Scientist: The target is the T6SS transcription factor RovC-like DNA binding domain-containing protein from Mesorhizobium.

Target sequence: MKYTDVEPGPQDEVPWSERLTAYDKEHFKTYLRFLDASAADASSEEMAQVILGIDPAEEPVRARKAARSHLDRANWMMMTGYSRK

Starting nanobody, numbered sequentially: QVQLQESGGGLVQPGGSLRLSCAASGFTFSYSFILWVRQAPEKGLEWVSTINDDGDTTYYKDSVKGRFTVSRDNAKNTLYLQMNSLKPEDAAQYYCAKLEYTKDRDTGSRTNKRYRGQGTQVTVSS

All structures and binding effects here are inferred by computation, not observed.

Binder N52, in CDR2, only grazes target D72. What is your verdict on N52I: a help, a hindrance, or neither?

Colleague: A large predicted hindrance. No reliable pose emerges, perhaps because a branched, oily side chain suits this charged patch poorly.

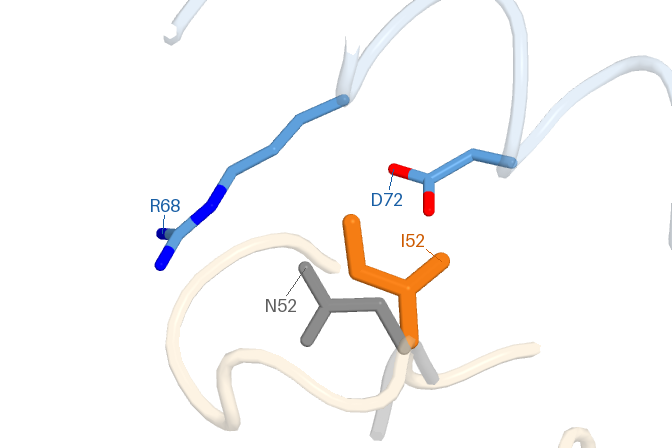
N52I overlaid on the earlier pose near target R68 and D72, with the old side chain gray, the new one orange and target residues blue. Here and below, any dashes link polar atoms that lie close in one sampled model; some don't hold up in repeat predictions, and the text doesn't count them.

Scientist: Binder L35, in CDR1, rests against target M79. Do you estimate that L35R strengthens, weakens or preserves binding?

Colleague: Weakens it greatly, by this estimate. The mutant has no convincing placement, probably because a charge lands where leucine met nonpolar methionine.

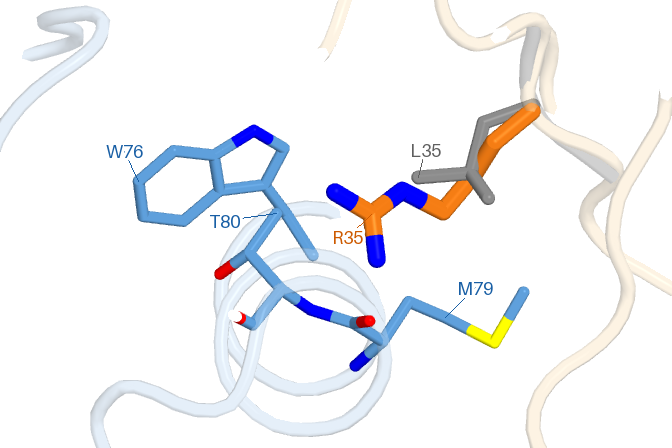
L35R overlaid on the earlier pose, with target W76, M79 and T80.

Scientist: Binder L99, in CDR3, lies against target M78 and M79. How does binding shift, if at all, with L99F?

Colleague: It is predicted to shift downward. The binder takes a different pose, with F99 against target L35 and D36, suggesting that the ring fits the original spot less easily.

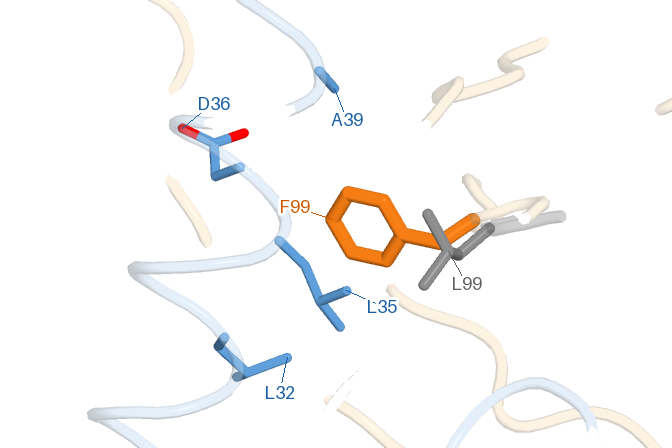
L99F with the old binder overlaid on the new pose, near target L32, L35, D36 and A39.

Scientist: Binder N112, in CDR3, just brushes target M78. Which direction does affinity move with N112Y?

Colleague: Nowhere much, in the prediction. Tyrosine makes fuller contact with M78 without evident benefit, so the starting design remains the running best.

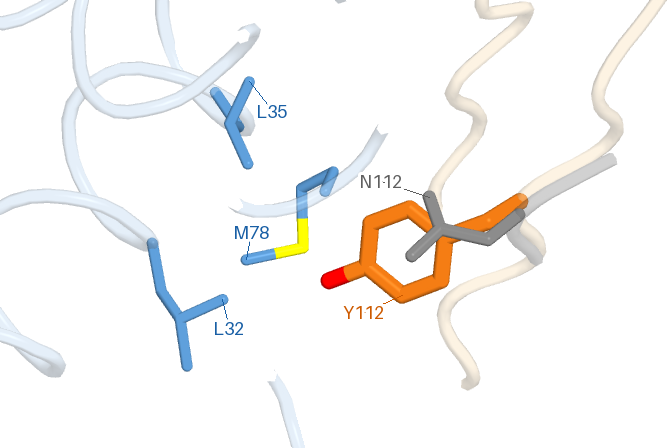
N112Y with target L32, L35 and M78.

Scientist: Binder F33, in CDR1, contacts target L71, D72 and N75. Does F33D bind less well than the running best?

Colleague: No, it is predicted to bind better and becomes the running best. Aspartate keeps the N75 contact and forms a salt bridge with target R68, which plausibly outweighs sitting near the negative D72.

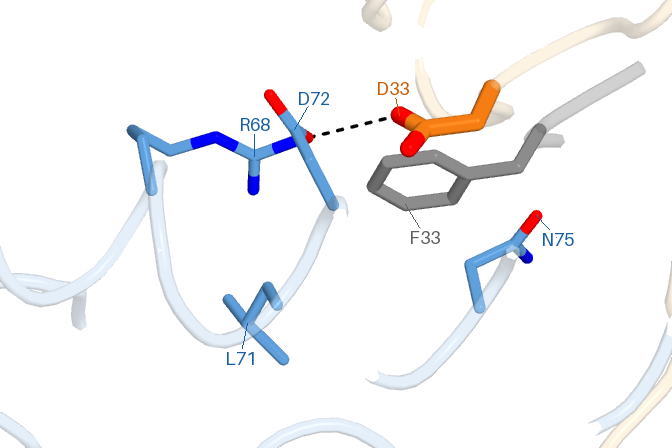
F33D with target R68, L71, D72 and N75.

Scientist: Binder Y59, in CDR2, sits against target W16 and D72 and hydrogen-bonds to D72. Is Y59E a help, a hindrance, or neither?

Colleague: A severe hindrance, as modelled, with no dependable pose. Glutamate removes the ring and its hydrogen-bond donor, and probably repels D72 as well.

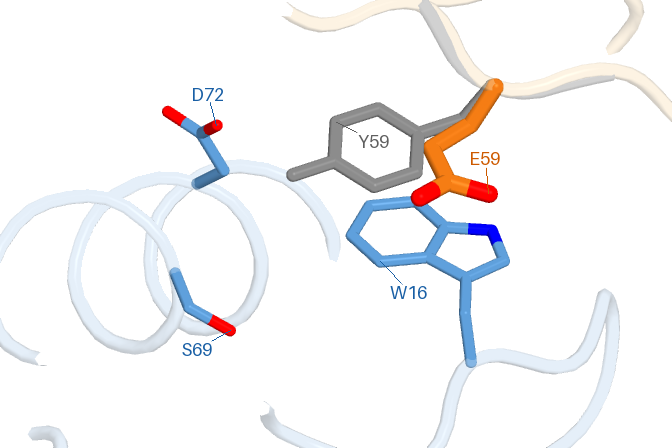
Y59E overlaid on the earlier pose, with target W16, S69 and D72.

Scientist: With F33D in place, binder L99 touches target N75, M78 and M79. Does L99F now strengthen, weaken or preserve binding?

Colleague: Weakens it, by this estimate, although the ring keeps all three partners. Binder D33 trades packing against N75 for a hydrogen bond, binder R110 reaches target L32, and binder N112 hydrogen-bonds to the backbone of M78. These contacts don't explain the decline; leucine's shape may simply fit better.

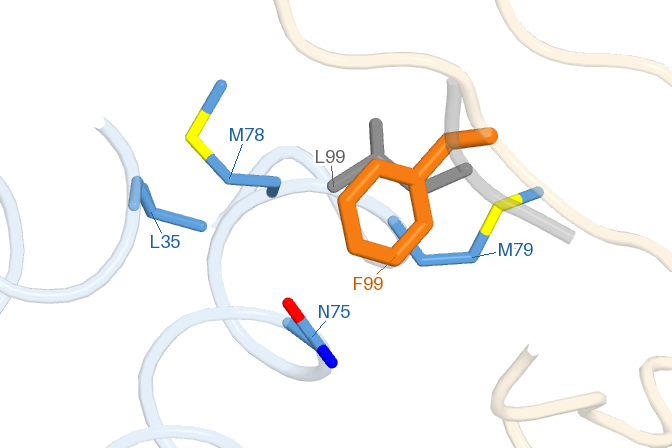
L99F with target L35, N75, M78 and M79.

Scientist: Binder N112 now rests against target M78. How does binding shift, if at all, with N112Y on this background?

Colleague: Sharply downward in the prediction, leaving no trustworthy pose. With position 112 already against the target, there may be less room for a ring. A mutation tolerated in one background need not be tolerated in another.

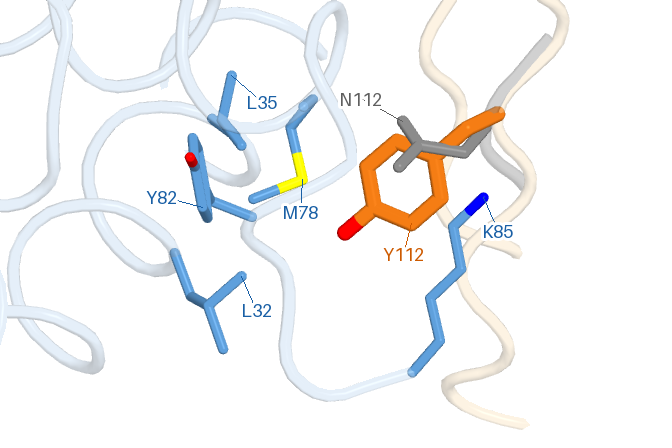
N112Y with target L32, L35, M78, Y82 and K85.

Scientist: Binder N52 lightly touches target R68 and D72. Which way does affinity move with N52H?

Colleague: Downward, as computed. Histidine packs against and hydrogen-bonds to both, but binder D53 loses its salt bridge to R68, and binder D33 its packing against target N75. The new contacts seem to cost the neighbours more than they add.

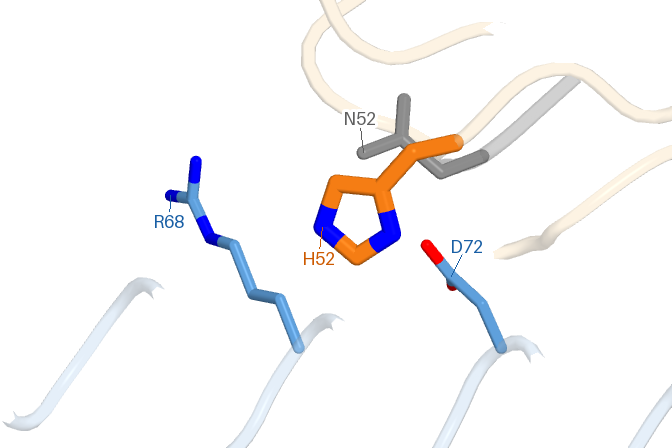
N52H with target R68 and D72.

Scientist: Binder Y59 still has its ring against target W16 and its hydrogen bond to target D72. Does Y59V bind less well than the running best?

Colleague: Yes, far less well by prediction, and no pose is convincing. Valine is probably too short to replace the ring, and its side chain cannot hydrogen-bond.

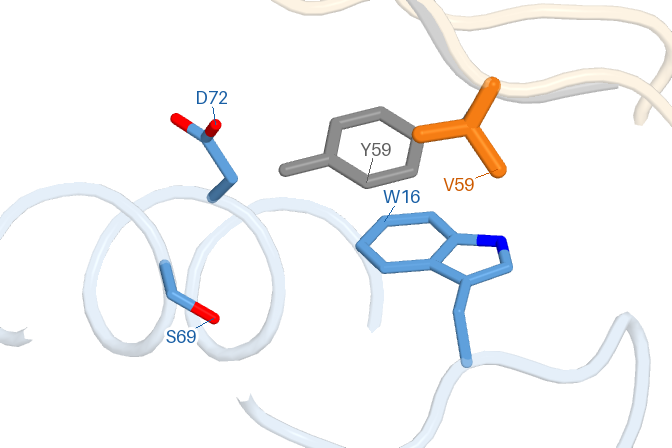
Y59V overlaid on the earlier pose, with target W16, S69 and D72.

Scientist: Binder Y31, in CDR1, has no consistent contact with the target. What is your verdict on Y31S?

Colleague: A predicted help, so it joins F33D in the running best. Serine makes no lasting contact either, and the interface offers no explanation for the gain.

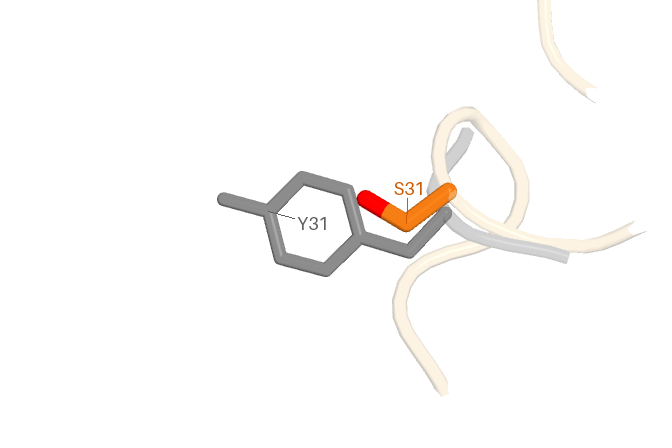
Y31S, with no target residue near enough to draw.

Scientist: Binder D53, in CDR2, forms a salt bridge with target R68. Would you expect D53P to strengthen, weaken or preserve binding?

Colleague: Strengthen it, by this estimate, making Y31S+F33D+D53P the running best. Proline lies against R68, which still pairs with binder D33. A second acid may be dispensable there, while proline's restricted backbone may steady the loop.

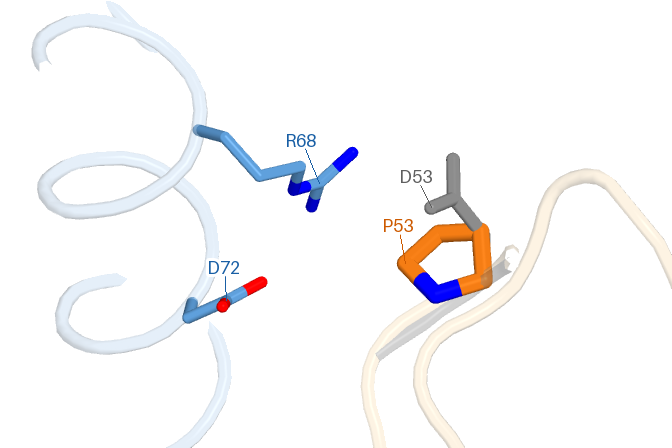
D53P with target R68 and D72.

Scientist: Binder R110, in CDR3, makes a salt bridge with target D36. How does binding shift, if at all, with R110Y?

Colleague: Steeply downward, as modelled. Tyrosine touches D36 but cannot pair with its charge, which suggests that the positive charge matters more than contact alone.

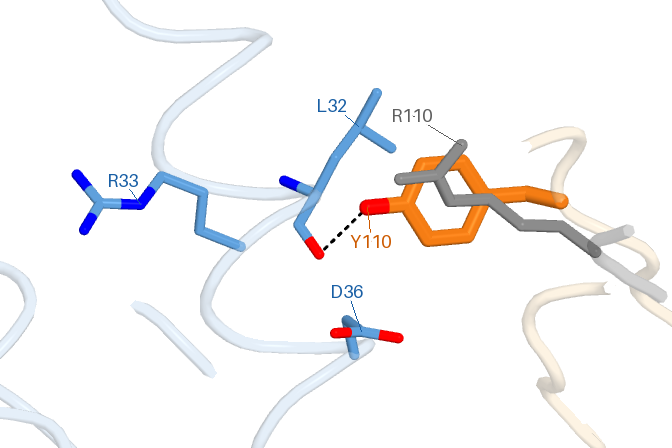
R110Y with target L32, R33 and D36.

Scientist: Binder D33 pairs with target R68, touches target N75 and lies near target D72. Which direction does affinity move with D33H?

Colleague: Predicted affinity stays about level, and the running best keeps D33. Histidine contacts target L71, D72 and N75 and hydrogen-bonds to D72. Binder D54 and D56 gain salt bridges to R68, while binder P53 loses its contact there. These look like comparable ways of serving the same patch.

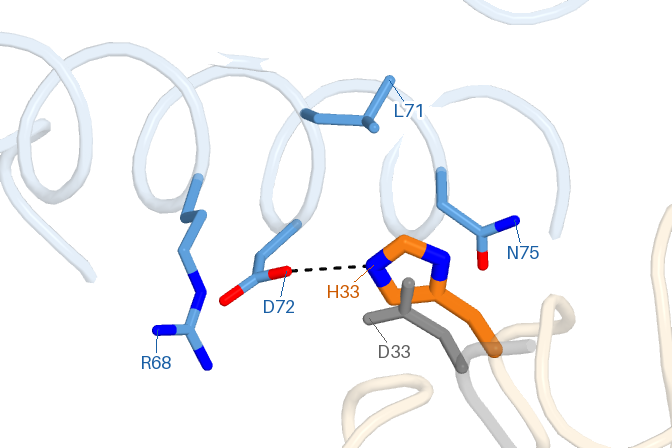
D33H with target R68, L71, D72 and N75.

Scientist: Returning to binder Y59, which contacts target W16 and D72, does Y59W bind less well than the running best?

Colleague: Yes, it is predicted to bind much less well, with no reliable placement. Being aromatic is apparently not enough: tryptophan is bulkier and lacks the hydroxyl that tyrosine can offer D72.

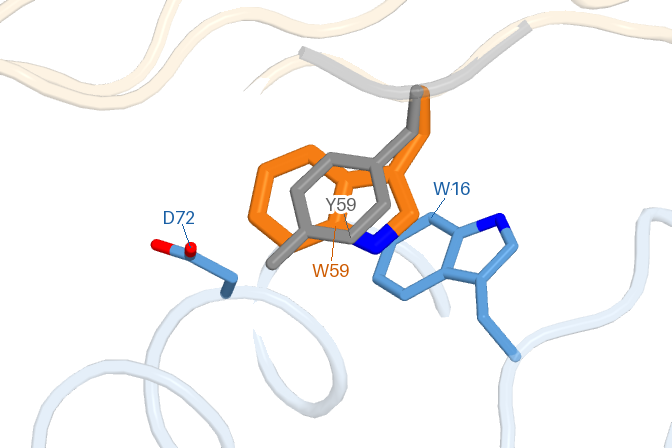
Y59W overlaid on the earlier pose, with target W16 and D72.

Scientist: Binder L99 remains against target N75, M78 and M79. Is L99W a help, a hindrance, or neither?

Colleague: A major hindrance, as computed. Tryptophan keeps both methionines but loses N75, and binder K103 no longer packs against target D36. As with phenylalanine, a large flat ring seems less suited to this spot than leucine.

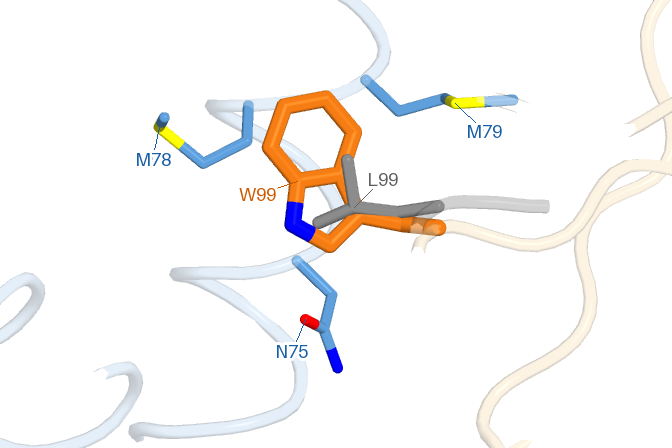
L99W with target N75, M78 and M79.

Scientist: Binder K98, in CDR3, makes only glancing contact with target M79. Does K98G strengthen, weaken or preserve binding?

Colleague: Weakens it, by this estimate. Glycine's contact is just as marginal, so the interface doesn't account for the loss. Its flexibility may loosen the base of the loop.

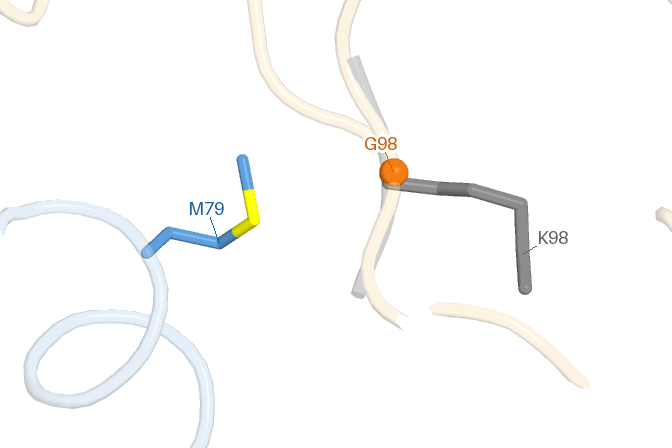
K98G with target M79.

Scientist: Which design is best overall?

Colleague: Y31S+F33D+D53P, which has a confidently modelled interface and is predicted to bind far better than the start.

Its sequence: QVQLQESGGGLVQPGGSLRLSCAASGFTFSSSDILWVRQAPEKGLEWVSTINPDGDTTYYKDSVKGRFTVSRDNAKNTLYLQMNSLKPEDAAQYYCAKLEYTKDRDTGSRTNKRYRGQGTQVTVSS

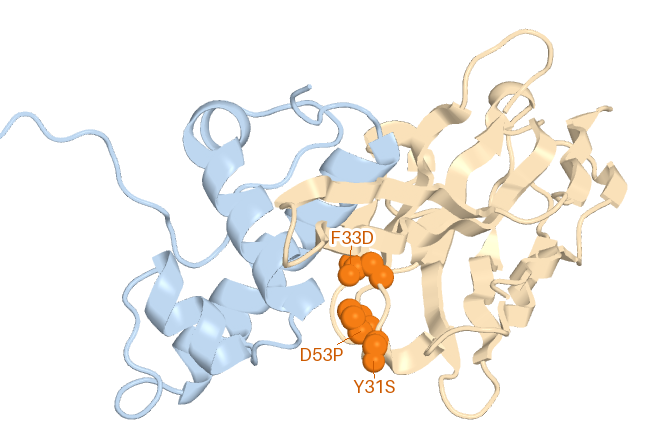
The whole final complex, with the target pale blue, the binder pale orange and side chains that differ from the start as orange spheres.

Scientist: What does this target want from a binder?

Colleague: The predictions favor tyrosine at binder position 59, against target W16 and D72; glutamate, valine and tryptophan all fare far worse. They favor leucines at binder positions 35 and 99 for the target's methionine patch, M78 and M79. Opposite target D36, they favor a positive charge at binder position 110.

Around target R68 and D72, they favor aspartate or histidine at binder position 33, proline at 53 and a small polar asparagine at 52. Binder S31 and K98 are also preferred, despite little or no contact.

Other modelled contacts are untested by mutation. Binder Y101 and K103 also engage target D36, and binder R114 meets target M78 and M79. In the binder's framework, W47 lies against target W16, E18, W76 and T80, and K61 pairs with target E18.

In the binder, the predictions argue against arginine at 35, isoleucine or histidine at 52, glycine at 98, large rings at 99, tyrosine at 110 and, with F33D present, tyrosine at 112. They favor side chains that fit alongside their neighbours over those that merely add contacts.